Designing a minibinder for a Mycobacteroides polyketide cyclase

The site on this polyketide cyclase from Mycobacteroides immunogenum asks a binder to cover nonpolar surface without stranding the polar groups around it. The target's Ile28, Phe137 and Leu141 share the site with its charged Asp130, Arg133 and Arg138, and with loops whose backbone needs hydrogen bonds from either water or a partner.

The target sequence is: MVSSAAVKIDAAARTVWQVLTDLHDYPIWNPLCMSAESTLALGDPITMVLANPGHGSLSRTEYICARIEERQLSWEAPSCMQSNGAVRRDHVIECLDEHSCCYRTSIVVTGTGVLDAALPKKYGALELSDFVRALKFRSELLERCAATQ

The starting binder, 70 residues long, is: MKSKSAIKKIVLKAEKEALKKKIEEYNREIIGLDEDDPFYEELKDMVKFNKQRIKRIKKILKRIEEEENE

The two are predicted to dock like this:
């Protein structure tokens, strides 16, 4: 299963990177991830509380598997008895120019598991769209505020 | 000149208003659903989560404004 979204952001890649890596602020603006804690170093854990509308929230631990400054941040968890499926999450920033970039994100779930057999969720894809729009909103606002100095 | 706290206030106020708009959108969708619709509870949770974010923003704004008035 693959869920993905992409958006053009009128902010520098470094600004988007700052918003993505400032985990302390996730509870303010991030509709998918209600909290996150991590060093963001390769191999280190990232512990999250994820929004699960209709079912409250869901705690997960995943592991940083890619970090390329201002370009990519990814984390994953392999299949295990409790999850029954592997998950990989990617955040990719492609610089377009000094003041704009293309951001894309994906969630890839491989294997069969109890979570994959859950009832269809109407708002699962909407939540990813809301996340991308919120990231765009915060990033562009920070860029505009910085430019007025 | 804008300070870091002035920029933070601008960003938080704009985010609070965006969250209010999302709550209005979700509430309009809820009005069109029966309580036994499978998506009713999902929308109710989305409203709840956004209200919690607004509360958090209001607390941060109050703290920043108190610090500026000392």

All structures here are modelled, so every effect on binding is a prediction rather than a measurement.

The binder presents two helices. The first lies against the target's Ile28 and its helical stretch from Asp130 to Cys145, while the second also reaches the target's Met34, Pro53 and Tyr123. Each step makes several replacements in the incumbent, the best design so far, and is compared with it.

Step 1, L19N/F39Q, is predicted to bind about as well as the starting design, which stays the incumbent. Binder position 19, in the first helix, only grazes the target's Ile28 as either leucine or asparagine. In the second helix, Phe39 rests against the target's Tyr123, whereas glutamine finds no lasting partner. That aromatic contact appears dispensable in this setting.

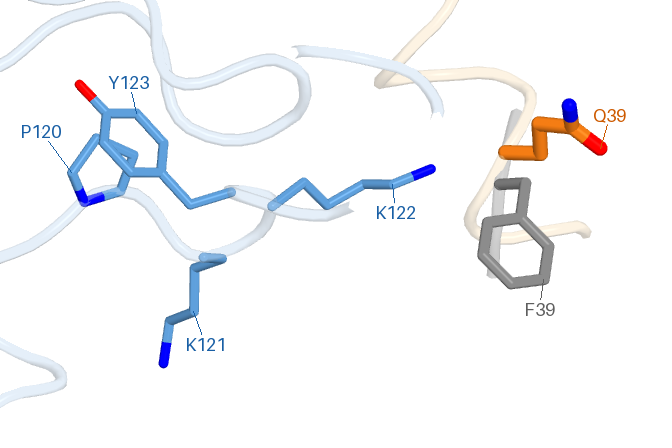
F39Q near the target's Lys122 and Tyr123, with the old side chain in gray, the new one in orange and target residues in blue. Dashes in these pictures mark polar contacts in a single prediction; the discussion ignores those that don't recur across predictions.

Step 2 tries I7Q/E15D, and the design is predicted to bind far worse. Both positions lie in the first helix. Glutamine loosens the contact that Ile7 makes with the target's Cys145. Aspartate keeps the salt bridge from position 15 to the target's Arg138, but lies against the target's Ile28 instead of Phe137. Glutamate's extra methylene may be what lets it pair its charge and cover the ring at once, though either replacement could be responsible.

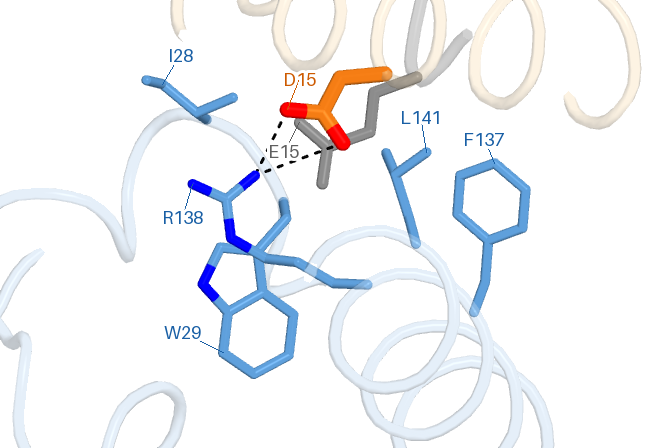
E15D among the target's Ile28, Phe137 and Arg138.

With A14K/L19R/Y26K, step 3 is also predicted to bind far worse. Lys14 still touches the target's Phe137, Arg19 only brushes its Pro31, and Lys26 gives up the tyrosine's hydrogen bond to its Asp130. The whole binder shifts, taking its Val11 off the target's Leu142 and its Ala18 off Phe137. Three new long cations on the first helix may be hard to seat together, but their effects cannot be separated.

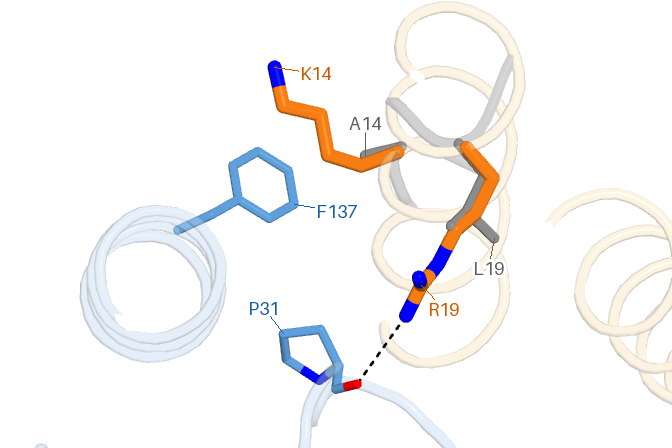
A14K and L19R beside the target's Phe137 and Pro31, with the old binder overlaid on the new pose.

Step 4, E15D/M46W/R56Q, gives a design predicted to bind far worse. In the second helix, tryptophan keeps the contact of Met46 with the target's Pro53 and adds its Ala51 and Tyr123, while Gln56 lets go of the target's Pro27. The binder's Asp15 again holds its salt bridge but leaves the target's Phe137. Suspicion of the shorter acid grows, and the tryptophan's broader contact does not rescue the combination.

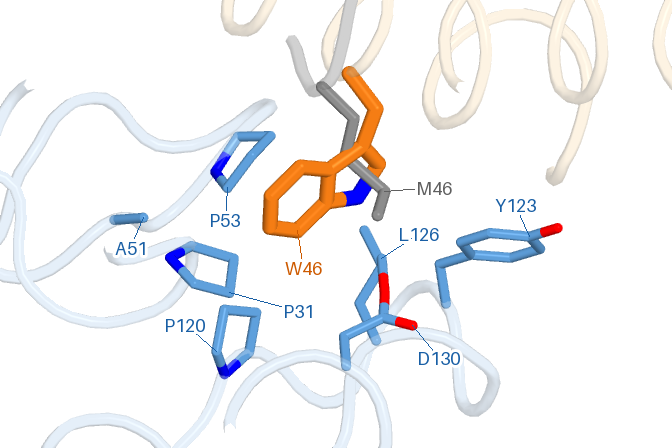
M46W with the target's Ala51, Pro53 and Tyr123.

Step 5 introduces I7K/K22R/E41I and is predicted to bind better. Lys7 has little hold on the target's Cys145, and binder position 41 hardly meets the target's Gly54 before or after. In the first helix, Arg22 preserves the salt bridge to the target's Asp130. It also comes near the target's like-charged Arg133, but the binder's Glu25 now pairs with that residue. This network of alternating charges is a plausible source of the gain, although no replacement is tested alone. All three are carried forward in the new incumbent.

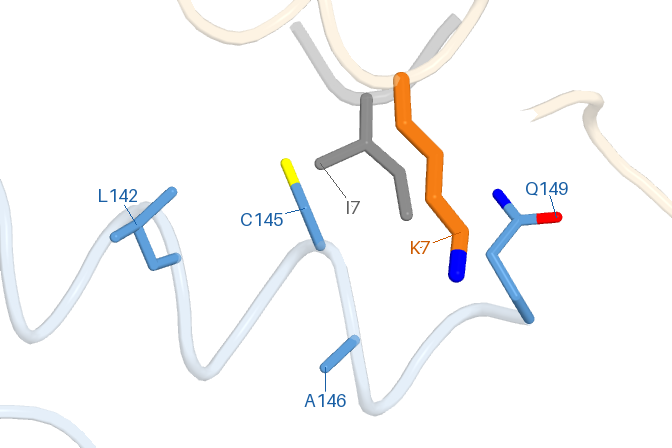
I7K near the target's Cys145, Ala146 and Gln149.

In step 6, K2I/P38N/F49I leaves predicted binding essentially unchanged, and the incumbent stands. Near the binder's amino terminus, Ile2 settles against the target's Thr148, and in the second helix Asn38 meets the target's Lys121. Ile49 surrenders most of the phenylalanine's contact with the target's Met34, Ala51, Pro53 and Gly56. Either the ring contributes less than its footprint suggests, or the new contacts compensate.

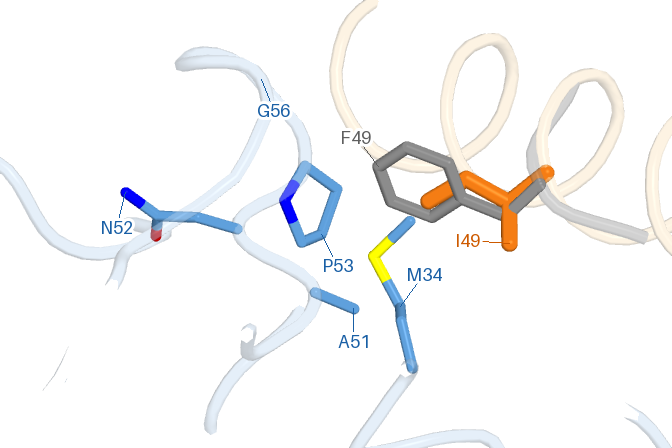
F49I facing the target's Met34, Ala51 and Pro53.

Step 7, A14V/D37I, is predicted to bind worse. Valine adds the target's Phe137 to the contact that Ala14 already has with the target's Leu141. In the loop between the binder's helices, isoleucine removes the salt bridge from Asp37 to the target's Lys122, and the bridge from binder Arg22 to target Asp130 goes too. A little more nonpolar contact seems a poor trade for these charge pairs.

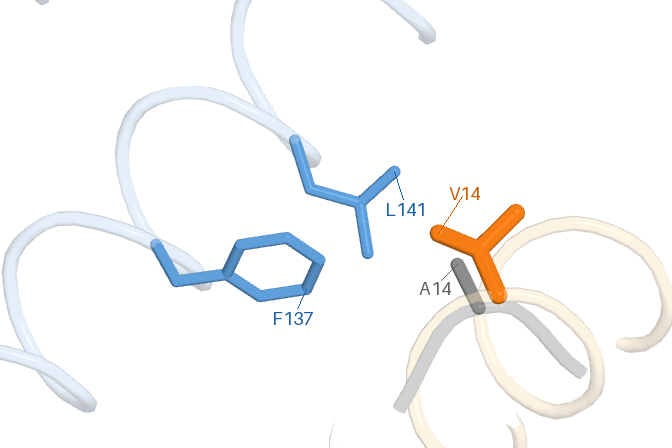
A14V beside the target's Phe137 and Leu141.

The pair P38F/D45E, in step 8, is likewise predicted to bind worse. Along the second helix, Phe38 gains contact with the target's Gly54, His55 and Tyr123, and Glu45 extends the aspartate's hydrogen bonding from the backbone of target Gly54 to that of His55 and Gly56. The binder's Met46 does lose the target's Tyr123, but the contacts offer no clear explanation.

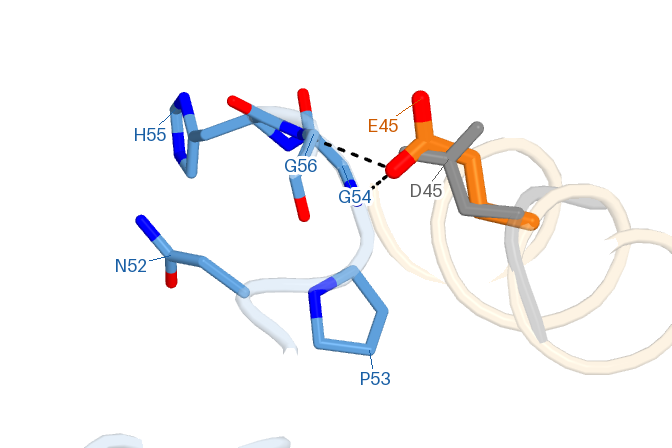
D45E along the target's Asn52 to Gly56.

Step 9 makes E42R/F49V, and the result is predicted to bind far worse. Glu42, in the second helix, fits against the target's Pro53, Lys121 and Tyr123 and hydrogen bonds to the Tyr123 backbone. Arginine keeps Pro53 but otherwise turns to the target's Glu127, while Val49 retains only the target's Met34. Since trimming position 49 was tolerated in step 6, the charge reversal is the likelier cause: arginine cannot accept a backbone hydrogen bond as a carboxylate does.

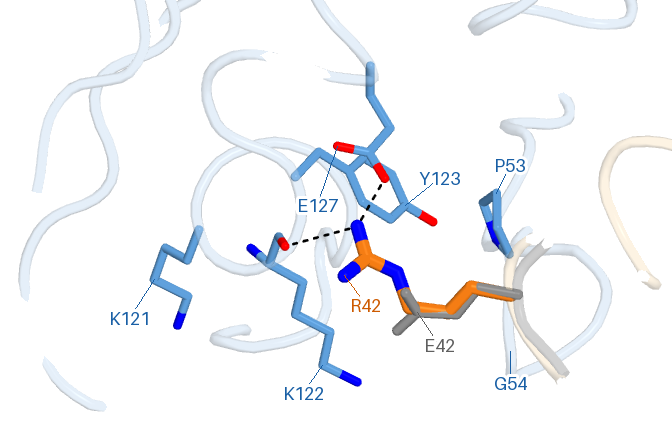
E42R with the target's Pro53, Lys121, Tyr123 and Glu127.

Step 10, K8R/L19R, is predicted to bind better. Both first-helix positions were nearly idle. Now Arg8 forms a salt bridge with the target's Asp25, despite lying near its Arg138, and Arg19 hydrogen bonds to the backbone of the target's Pro27, Ile28 and Asn30. A guanidinium group is well suited to such a cluster of carbonyls. L19R made no such bonds in the shifted pose of step 3, so its value probably depends on its neighbours. Both replacements join the incumbent.

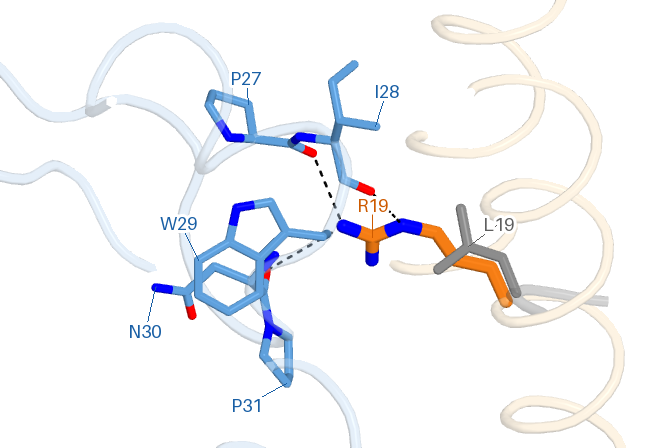
L19R beside the target's Pro27 to Pro31.

With R19M/I57K, the design of step 11 is predicted to bind worse. Met19 lies against the target's Trp29 but cannot donate the arginine's hydrogen bonds. In the second helix, Lys57 keeps contact with the target's Ile28 and bonds to its backbone, at the price of a positive charge near the target's Arg138. The binder's Leu12 and Glu15 also come off Ile28. Lost bonds, repulsion and looser packing could each contribute.

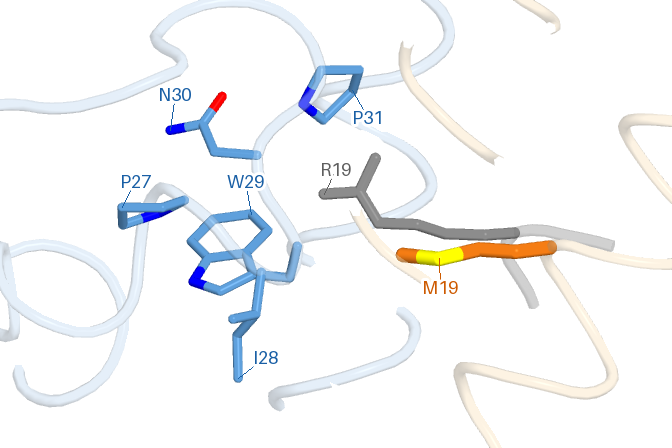
R19M with the target's Pro27, Ile28, Trp29 and Asn30.

Step 12 tries R22S/E42D, which is predicted to bind far worse. Ser22 has neither the reach nor the charge to pair with the target's Asp130. In the incumbent, Glu42 bonds to the backbone of the target's Lys121, Lys122 and Tyr123, whereas aspartate bonds to the target's Gly54 instead. Each helix thus loses a polar attachment, and at position 42 negative charge alone seems insufficient to hold the arrangement.

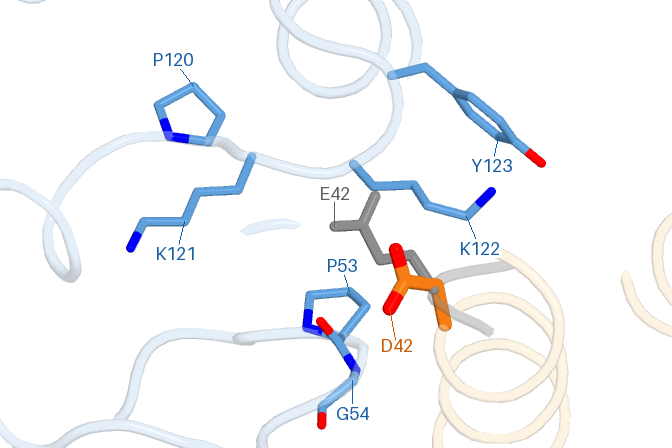
E42D with the target's Pro53, Gly54 and Pro120 to Tyr123.

In step 13, K7R/E15D/R53S is predicted to bind far worse. Arg7 picks up the target's Cys145, and Ser53, in the second helix, its Pro31. Asp15 keeps the bridge to the target's Arg138 but loses the glutamate's packing against the target's Ile28, Trp29, Phe137 and Leu141, and the binder's Arg19 slips from the backbone of target Pro27 and Asn30. E15D has now accompanied a large predicted loss in three different combinations, which strongly suggests that length matters here, without isolating it.

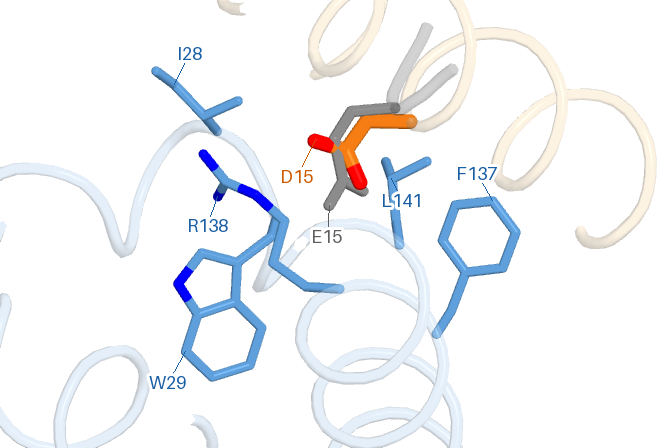
E15D amid the target's Ile28, Trp29, Phe137, Arg138 and Leu141.

Step 14, R8A/I10V/F39H, yields a design predicted to bind worse. Ala8 cannot pair with the target's Asp25, and binder position 10 stays at the fringe of the target's Cys145. His39 meets the target's Tyr123 in place of its Lys122 and Leu126, and the binder's nearby Asp37 loses its bridge to Lys122. The missing salt bridges are a reasonable explanation, particularly as position 39 tolerated glutamine earlier.

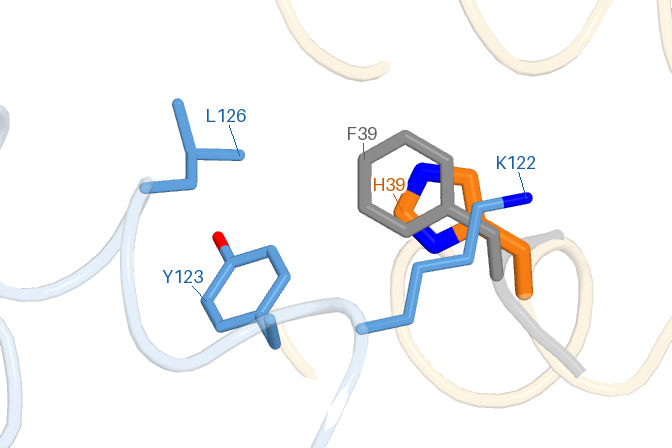
F39H near the target's Lys122, Tyr123 and Leu126.

Step 15 combines R22V/L43V/F49D and is predicted to bind far worse. Val22 abandons the target's Asp130, and Val43, in the second helix, loses what was only a glancing contact. Asp49 puts a charge where phenylalanine covered the target's nonpolar Leu32, Met34 and Ala51, and scarcely engages them. Both the broken charge pair and the uncovered patch are probably costly.

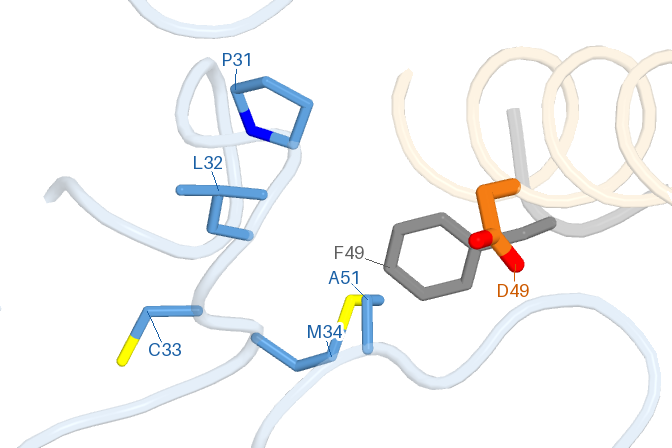
F49D facing the target's Leu32, Met34 and Ala51.

Step 16, M1I/R8Y/V11F, is predicted to bind worse. The binder's first residue does little in either form. Phe11 keeps the valine's contacts with the target's Leu141 and Leu142 and adds its Cys145, but Tyr8 merely skims the target's Asp25. As in step 14, removing Arg8 accompanies a decline, though the bulkier residue at position 11 may also disturb the seating of the first helix.

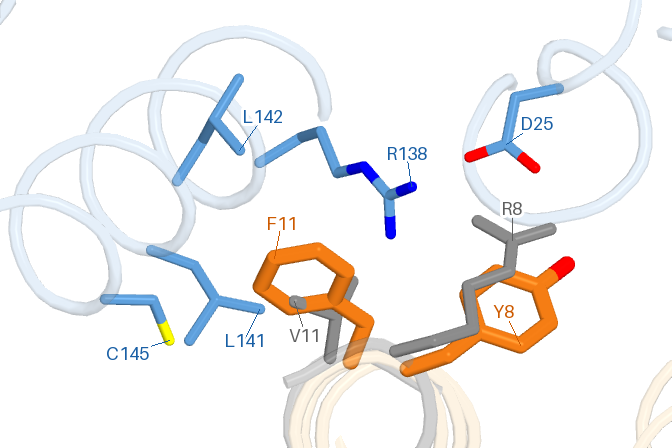
V11F and R8Y with the target's Asp25, Leu141, Leu142 and Cys145.

The best design overall is the incumbent from step 10, carrying I7K/K8R/L19R/K22R/E41I. It is predicted to bind far better than the starting design, and its interface is modelled with confidence.

Its sequence is: MKSKSAKRKIVLKAEKEARKKRIEEYNREIIGLDEDDPFYIELKDMVKFNKQRIKRIKKILKRIEEEENE

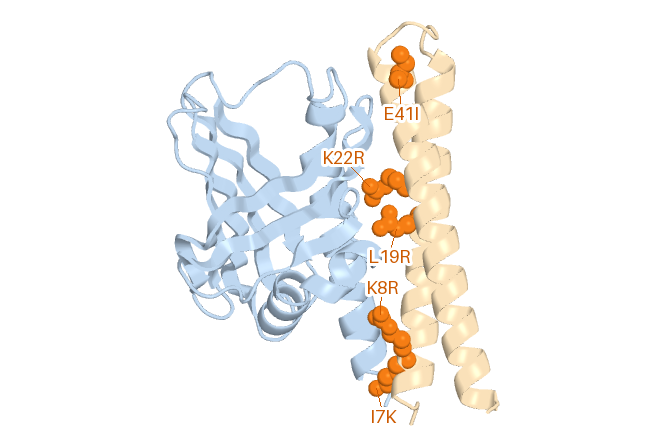
The final complex, with the target in pale blue, the binder in pale orange and side chains that differ from the start as orange spheres.

Because the replacements came in groups, the preferences of single positions remain inferences. On the binder's first helix, the predictions favor compact nonpolar residues at 11, 14 and 18 over the target's Phe137, Leu141 and Leu142, and a glutamate at 15 that can pack there while pairing with the target's Arg138. Around this core they favor arginine at 8 for the target's Asp25, at 19 for its backbone near Ile28, and at 22 for its Asp130, supported by the binder's Glu25 and Tyr26.

In the binder's loop and second helix, they favor Asp37 opposite the target's Lys122, glutamate at 42 for the target backbone from Lys121 to Tyr123, and nonpolar side chains at 46, 49 and 57, with some latitude in shape at 49. They disfavor shortening the binder's Glu15 or Glu42, reversing the charge at 42, placing an acid at 49, and giving up salt bridges or backbone hydrogen bonds in exchange for nonpolar bulk.